Designing a minibinder for a Cytophagales response regulator

A phenylalanine projects from a helix of the target, and side chains from both helices of the starting binder gather around it. The target is a Cytophagales response regulator with CheY-like receiver, AAA-type ATPase and DNA-binding domains, although the sequence used here may cover only one domain.

Target sequence: MRKRVLIVEDDYFVRTLLNFLLKEQFEVVTVENGHKGLIWMDKGNLPDLILSDIDMPQLDGFDLLNHLKRSGYYRDIPVIMLTGFDDSATKDRCMTAGAAGCLTKPFNPPDLLKAINLVIDNHKQSVADA

Starting minibinder, 76 residues: HEEEEEEEIEERKEDIREFRKYLERERDRAKKRLESYEKRGKRHEIDKRRAEKKIKFIEEMLEYLEKLEEELDARQ

A model of the two together, with the target as the first chain:
């Protein structure tokens, strides 16, 4: 019914803002770091999309993305990365690592919502074609 | 049906009003931190920029919430 978004973000303010922004369209789950995100998924929970900060203290967003992409079970879950760095090198790293998108903080709320819906719609089309 | 939709709109508007109050408090806190860093001089430049960035983020979100409220008002 409603698509589920897992938000991985260590900043309480950003986590709160993202939850408010997304809860009208999506089932939202938030976790403070990549490790807690993996635990949540290992309990048998699967999101339709992961929205993850890159700059996290324990398991950073690239570590999480690499782990997910190596798993046959999780590799098809699209990941959008959030970064505080507005540079092409960071965005290139995201896309090379297999992210479905990369957005800079602070983000424009409508642009974030468009990005999420676009990625979810593209994933839905791929599954339907299979 | 029409009354269920109007009830949902009012719940959404109240949720927006409460979140706006949260954002306004966060903006006030960030402005106080910015004032503190400005008094301490340039050795706190990273903290100063972090506070400025958060204030800008909050103000963009407040503008978005205002537009959302206008859209909900138009549906009534």
């Amino acid at each position: 019914m409603r698509k589920r978004v897992l938000i991985v973000e260590d900043d309480y303010f950003v986590r709160t803002l993202l939850n408010f922004l997304l809860k009208e369209q999506f089932e939202v789950v938030t976790v403070e770091n990549g490790h807690k995100g993996l635990i949540w998924m290992d309990k048998g929970n699967l999101p339709d999309l992961i929205l993850s900060d890159i700059d996290m203290p324990q398991l950073d967003g690239f570590d999480l993305l690499n782990h997910l992409k190596r798993s046959g079970y999780y590799r098809d879950i699209p990941v959008i990365m959030l970064t505080g760095f507005d540079d092409s090198a960071t965005k290139d790293r995201c896309m090379t690592a297999g992210a479905a998108g990369c957005l800079t903080k602070p983000f424009n709320p409508p642009d974030l919502l468009k990005a999420i819906n676009l990625v979810i719609d593209n994933h839905k089309q791929s599954v339907a074609d299979a | 049906h029409e009354e269920e939709e109007e009830e949902e709109i009012e719940e959404r508007k109240e949720d927006i009003r409460e979140f706006r109050k949260y954002l306004e408090r966060e903006r006030d806190r960030a402005k106080k931190r910015l004032e503190s860093y400005e008094k301490r001089g340039k050795r706190h430049e990273i903290d100063k920029r972090r506070a400025e960035k958060k204030i800008k983020f909050i103000e963009e979100m407040l503008e978005y919430l205002e537009k959302l409220e206008e859209e909900l008002d138009a549906r009534q």

All structures and binding outcomes described here are computed predictions, not measurements. Each variant is made from, and compared with, the current lead, meaning the best design so far. Target residues are marked as such, and all others belong to the binder.

1. Problem: Is it true that Y22→W/Y64→Q would leave binding unaffected? Solution: No, predicted binding drops sharply. On the binder's first helix, W22 keeps the tyrosine's contacts with target F13 and T16 and adds target Y12. On the second, Y64 lies against target L21, P109 and P110, whereas Q64 reaches only P109. M61 also leaves target F20, and K53 loses its hydrogen bond to the backbone of target G84. The reduced packing may explain the drop, but neither substitution is tested alone here. The starting design remains the lead.

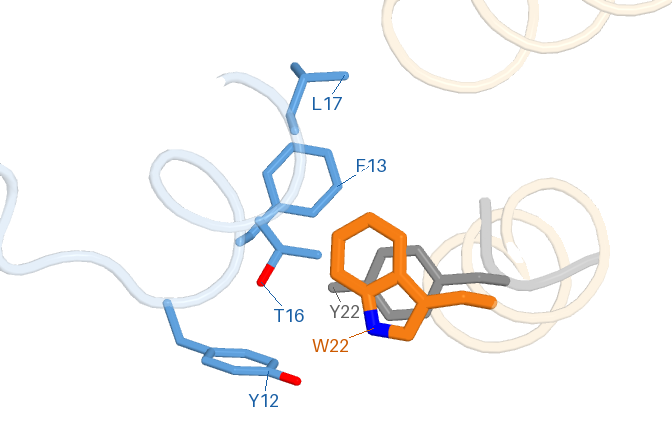
Y22→W beside target Y12, F13, T16 and L17, with the old side chain gray, the new one orange and target residues blue. These views use one predicted model apiece and draw its polar contacts as dashes; the text follows the consensus of the predictions, so the two can differ.

2. Problem: Would one anticipate the R12→M/F57→K variant to bind less well than the current lead? Solution: Yes, far weaker binding is predicted. In the lead, R12 forms a salt bridge with target E24, and F57 rests on target L17, P106 and F107. The variant cannot be placed reliably on the target. Removing a charge pair while pushing a lysine into a nonpolar patch is a plausible cause, and both substitutions are dropped.

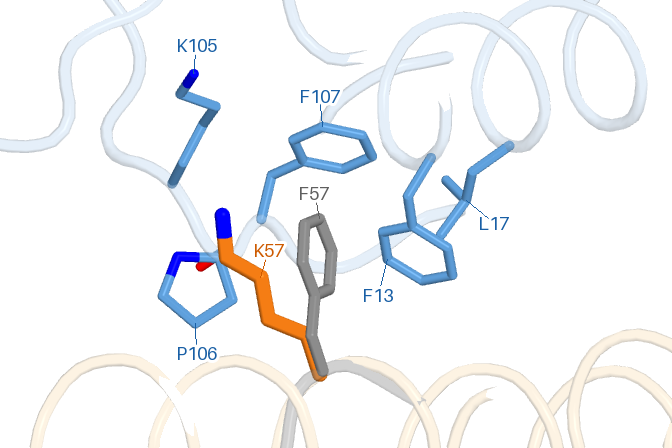
F57→K, with the variant laid onto the earlier design's pose, near target L17, P106 and F107.

3. Problem: Could you help me understand the effect of R12→K/K54→I on recognition of the target? Solution: Predicted recognition suffers badly. K12 only grazes target E24, where arginine makes a salt bridge. I54 touches target F13, as the lysine does. D15 gains contact with target F20, but K53 loses its bond to target G84. The lost polar links may be the cost, though the blame cannot be divided between the substitutions.

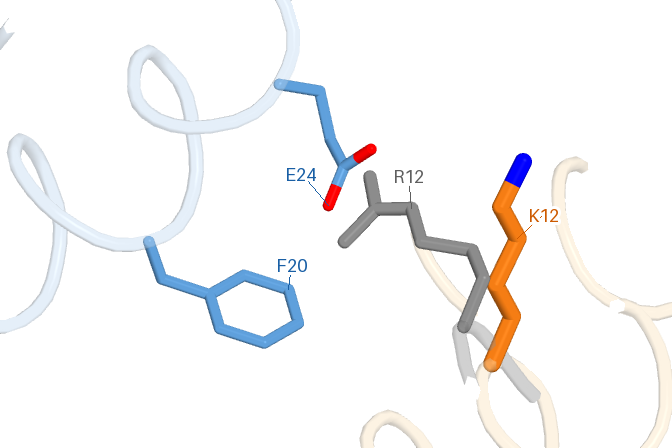
R12→K beside target F20 and E24.

4. Problem: Does F19→L/L65→Y sacrifice binding strength? Solution: Yes, a great deal of predicted strength is sacrificed. F19 and L65 meet target F20 from different helices of the lead. A smaller side chain on one side and a bulkier one on the other may spoil the fit around that ring, but the variant yields no trustworthy binding arrangement in which to check this.

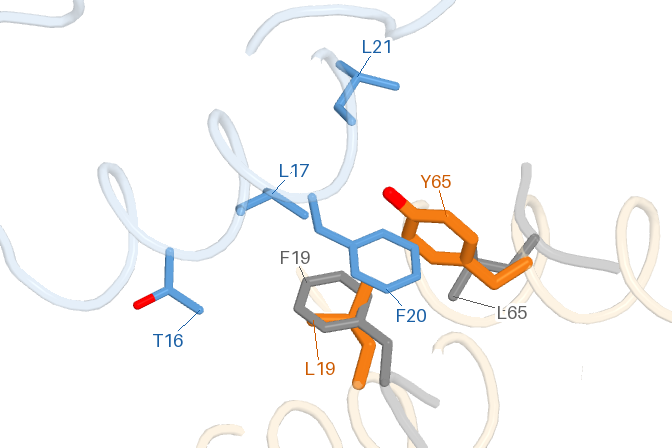
F19→L/L65→Y near target T16, L17, F20 and L21.

5. Problem: Is it true that D15→E/Y64→A would leave binding unaffected? Solution: No, modelled binding falls steeply. D15 pairs with target K23 while lying near the like charge of target E24, so a longer acid could upset that balance. Alanine removes the ring that covers target L21, P109 and P110. Either could matter, and the variant's position on the target is too uncertain to reveal new contacts.

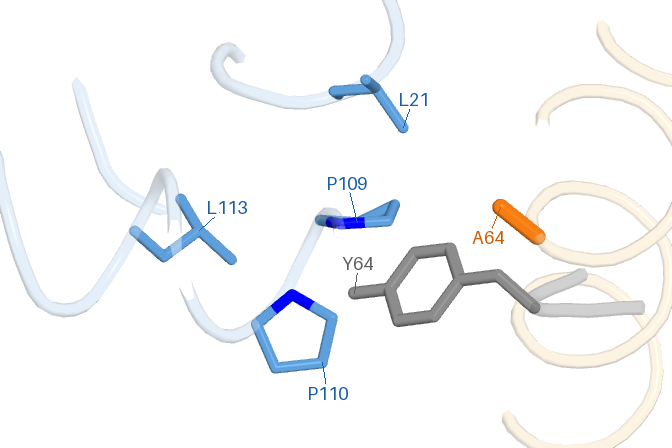
Y64→A near target L21, P109, P110 and L113.

6. Problem: Would one anticipate K48→I/K54→R to bind less well than the current lead? Solution: No, better binding is predicted, and this variant becomes the lead. R54 stays against target F13 and adds a salt bridge to target D11, although M61 slips away from target F20 and L21. Position 48 has no stable contact before or after. Arginine's long reach and broad charged tip suit an acid beside an aromatic ring, but a contribution from I48 cannot be excluded.

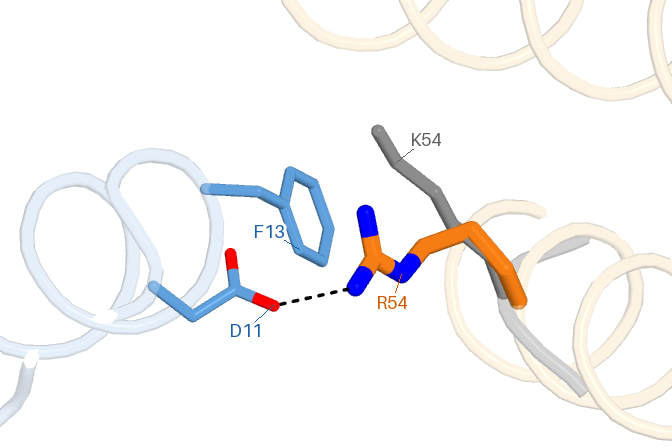
K54→R beside target D11 and F13.

7. Problem: I wonder how R54→D/F57→Q affects recognition of the target. What happens? Solution: Recognition is predicted to suffer greatly, so the lead stands. Aspartate puts a negative charge where arginine pairs with target D11, which probably turns attraction into repulsion. Glutamine replaces a ring that touches target F13, L17, P106 and F107. No dependable complex emerges, and this pair does not show what either substitution would do alone.

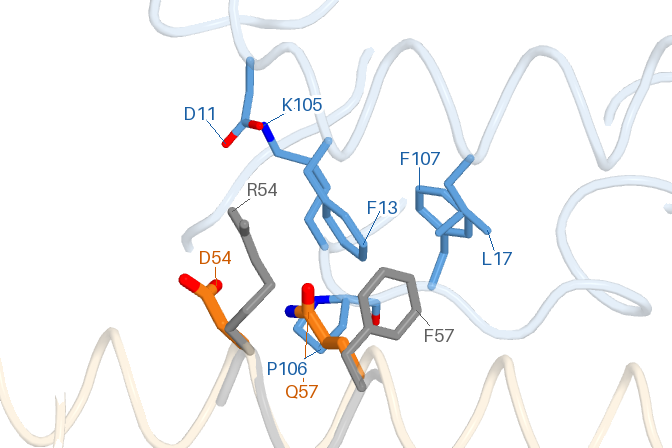
R54→D/F57→Q, with the variant laid onto the earlier design's pose, near target D11, F13, L17, P106 and F107.

8. Problem: Does D73→N sacrifice binding strength? Solution: No, predicted strength is about the same. Position 73 lies near the end of the second helix, and neither the acid nor the amide makes lasting contact with the target. Its charge therefore seems to matter little, and the substitution is not carried forward.

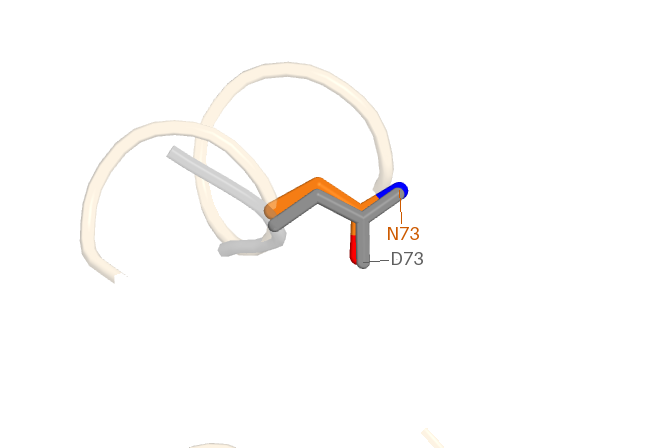
D73→N, with no target residue close enough to be drawn.

9. Problem: Is it true that D15→V would leave binding unaffected? Solution: No, computed binding drops a long way. Valine gives up the salt bridge to target K23 and merely brushes target F20. Contacts also shift along the second helix: K56 meets target P106, F57 trades target F13 for target K105, and M61 leaves target P109. The bridge is apparently worth more than any relief from repulsion by target E24.

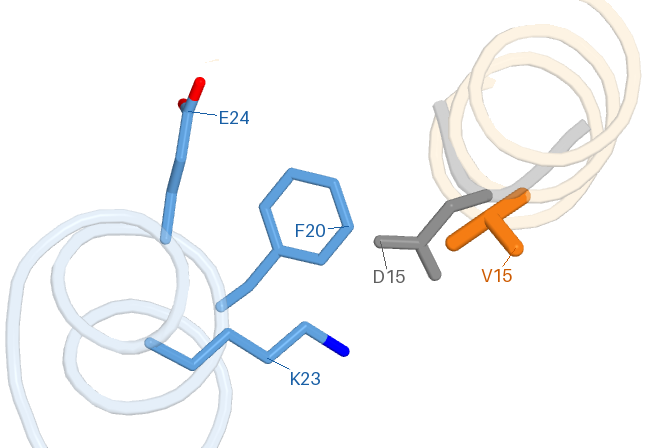
D15→V beside target F20, K23 and E24.

10. Problem: Would one anticipate Y64→Q to bind less well than the current lead? Solution: Yes, weaker binding is expected. Glutamine holds on to target P109 but loses target L21 and P110, suggesting that a broad ring covers this nonpolar patch better than a slender amide. Elsewhere, I16 gains contact with target F20 and R12 loses its salt bridge to target E24. Y64 stays.

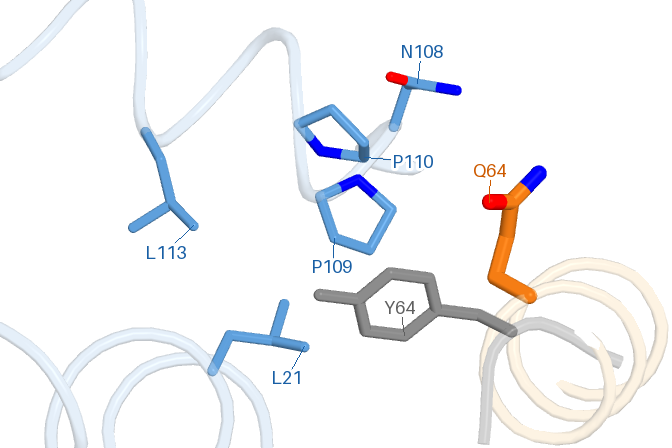
Y64→Q near target L21, N108, P109 and P110.

11. Problem: Could you explain the effect of Y22→F on how well the binder recognises the target? Solution: Predicted recognition improves, and F22 joins I48 and R54 in the current lead. The ring keeps its contacts with target F13 and T16 and now also meets target Y12. Only a hydroxyl has gone, so a plain nonpolar ring probably settles better among these aromatic neighbours. Reaching target Y12 is no guarantee, since W22 does so in variant 1.

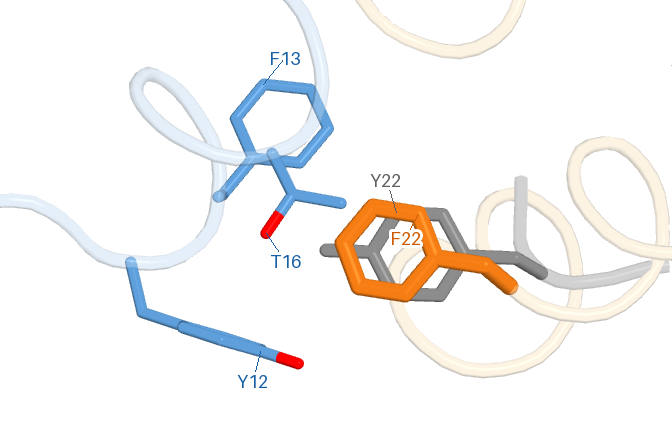
Y22→F beside target Y12, F13 and T16.

12. Problem: Does F19→G sacrifice binding strength? Solution: Yes, predicted strength is lost. In the current lead, F19 spreads across target T16, L17 and F20, whereas glycine scarcely reaches F20. D15 also parts from target F20, and F22 from target Y12. Removing the side chain probably leaves a hollow in the interface, and glycine may loosen the helix too.

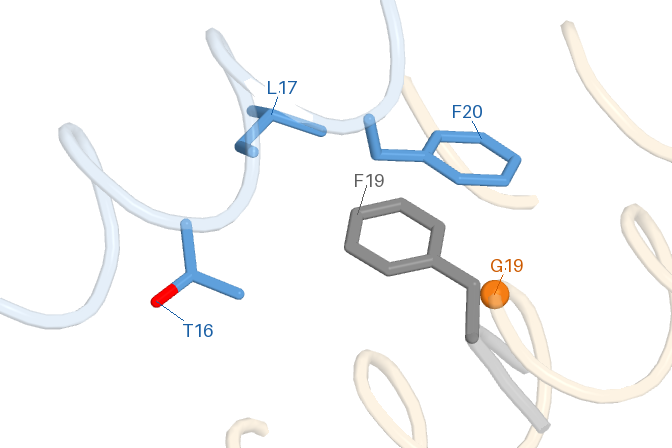
F19→G near target T16, L17 and F20.

13. Problem: Is it true that I16→V/F19→M would leave binding unaffected? Solution: Yes, modelled binding is essentially unaffected. V16 touches target F20 as isoleucine does, and M19 covers target T16, L17 and F20 as phenylalanine does. A long, flexible, nonpolar side chain seems able to stand in for the ring, at least alongside V16. With no gain, the lead keeps I16 and F19.

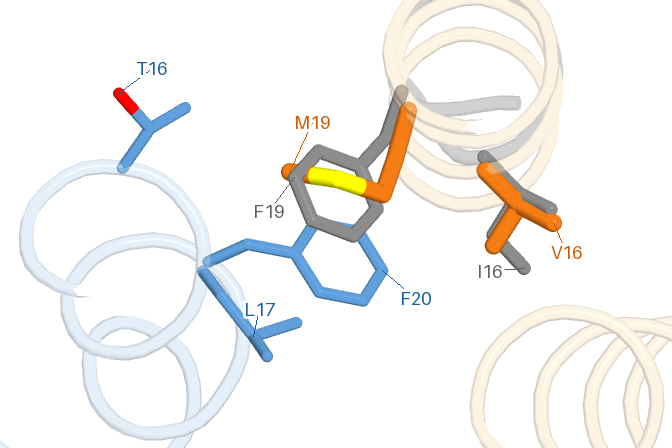
I16→V/F19→M beside target T16, L17 and F20.

14. Problem: Would one anticipate R12→H/R54→G to bind less well than the current lead? Solution: Yes, much weaker binding is predicted. H12 still leans on target E24 but makes no salt bridge, in keeping with a shorter and mostly neutral side chain. G54 loses both the bridge to target D11 and the contact with target F13. Losing charge pairs at both ends of the site is the likely cause, with each substitution's share unknown.

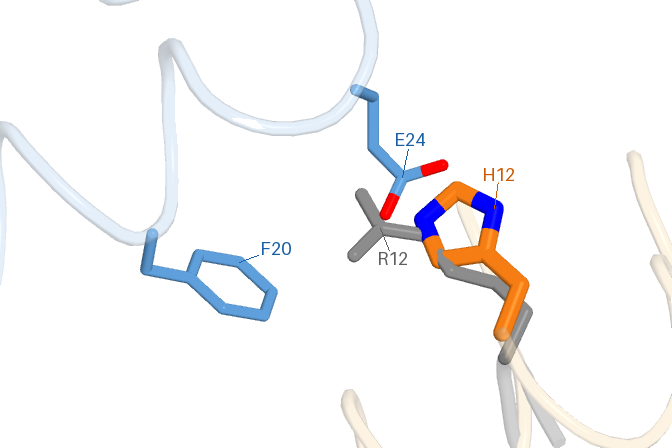
R12→H beside target F20 and E24.

15. Problem: Could you help me understand what R12→K/Y64→E does to recognition? Solution: Computed recognition suffers severely. This time K12 keeps the salt bridge to target E24, though without arginine's packing. E64 loses hold of target L21, P109 and P110, while L23 leaves target F13 and F57 leaves target F107. An acid is probably a poor match for the leucine and proline patch, although K12 may add to the loss.

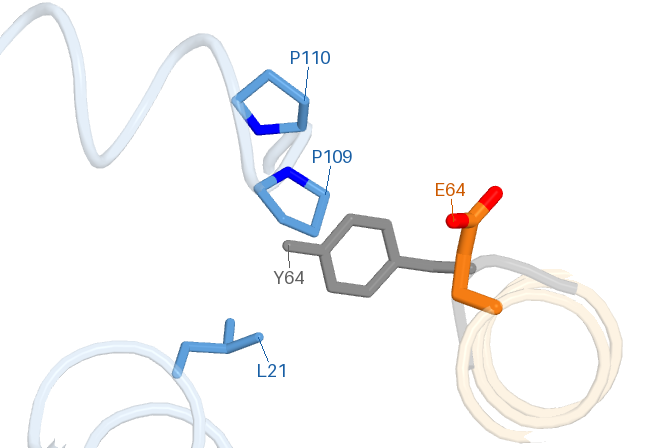
Y64→E near target L21, P109 and P110.

16. Problem: Does F22→M/E26→L sacrifice binding strength? Solution: Yes, strength is predicted to fall. L26 lies against target F13, as the glutamate does. M22 makes only glancing contact with target T16, where phenylalanine engages target Y12, F13 and T16. The contacts point to the missing ring, but the pair does not isolate it, and neither substitution is kept.

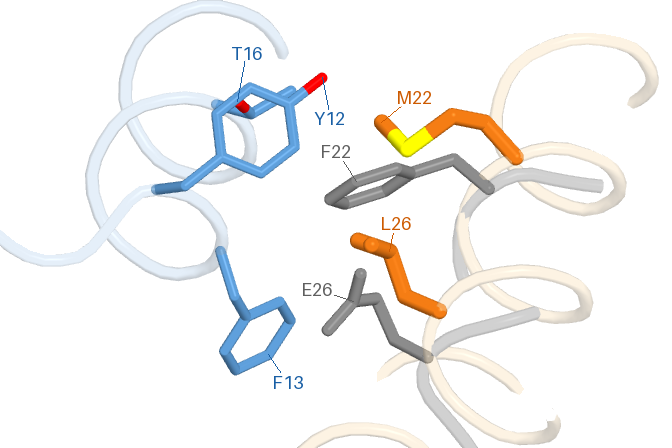
F22→M/E26→L beside target Y12, F13 and T16.

17. Problem: Is it true that F19→Y would leave binding unaffected? Solution: No, predicted binding drops. Tyrosine retains the packing against target T16, L17 and F20 and adds hydrogen bonds to target T16 and the backbone of target L17, so its own contacts do not explain the result. F22, however, loses target F13. Accommodating the hydroxyl may cost more, in shed water and disturbed packing, than the new bonds return.

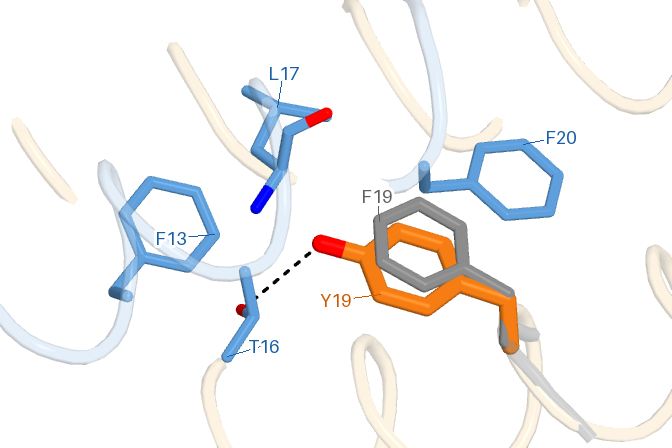
F19→Y near target F13, T16, L17 and F20.

18. Problem: Would one anticipate K56→I/F57→Q to bind less well than the current lead? Solution: No, better binding is expected, and both substitutions enter the lead. I56 rests on target P106, where the lysine has no lasting contact. Q57 gives up target F13, keeps target L17, P106 and F107, and hydrogen-bonds to the F107 backbone. E60 gains a hydrogen bond to target N108 and M61 regains target F20 and L21, while R12 loses its packing against target E24. An amide plausibly suits the backbone of this target loop, though neither substitution earns the credit alone. Since Q57 also appears in variant 7, D54 is the likelier culprit there.

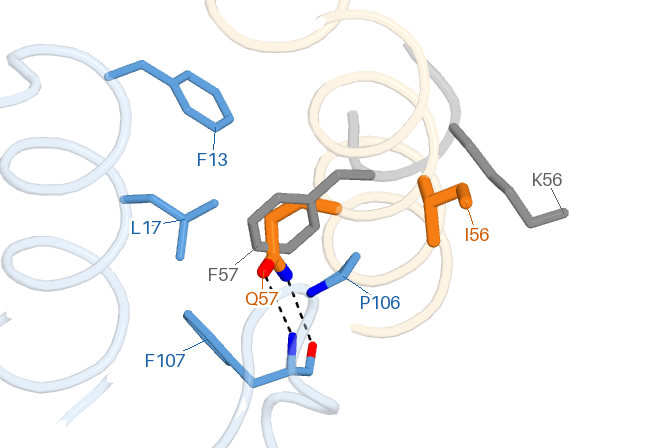
K56→I/F57→Q beside target F13, L17, P106 and F107.

19. Problem: What effect does D15→W have on how well the binder recognises the target? Solution: Predicted recognition suffers heavily. Despite its size, tryptophan only skims target F20, which the aspartate lies against, and it cannot form the salt bridge to target K23. Q57 also loses target L17, and M61 loses target L21. As with valine, a nonpolar side chain appears unable to replace the charge pair, and D15 stays.

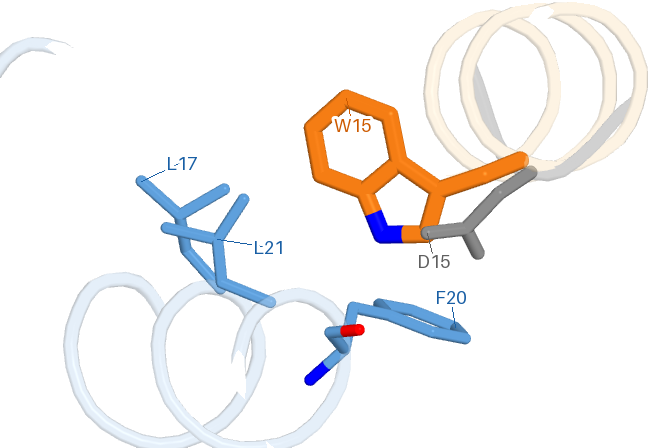
D15→W, with the old binder laid onto the new pose, near target L17, F20 and L21.

The best design overall is variant 18, which carries Y22→F/K48→I/K54→R/K56→I/F57→Q. It is predicted to bind far better than the starting design, and its interface is modelled with confidence.

Final sequence: HEEEEEEEIEERKEDIREFRKFLERERDRAKKRLESYEKRGKRHEIDIRRAEKRIIQIEEMLEYLEKLEEELDARQ

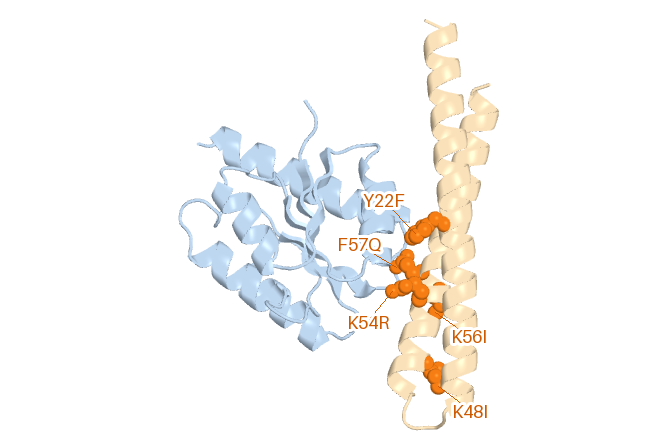
The final complex, with the target pale blue, the binder pale orange and the side chains that differ from the start as orange spheres.

What does this target want from a binder? The predictions favor nonpolar cover for the target helix bearing F13, L17 and F20. Phenylalanine does best at binder position 22, and position 19 takes phenylalanine or, alongside V16, methionine. L23, E26 and I58 surround target F13, while M61 and L65 meet target F20. Tyrosine at 64 spans target L21, P109 and P110. Along the target loop from P106 to N108, the favored combination is isoleucine at 56 with glutamine at 57, supported by a hydrogen bond from E60.

Around this core, the predictions favor matched charges: D15 with target K23, R12 with target E24, and R54 with target D11. The evidence is most direct for D15, since positions 12 and 54 change only in paired substitutions. The choices to avoid are nonpolar replacements at 15, glycine or tyrosine at 19 and glutamine at 64. With less certainty, the predictions also disfavor alanine or an acid at 64, tryptophan or methionine at 22, lysine at 57, and giving up either of the arginines at 12 and 54.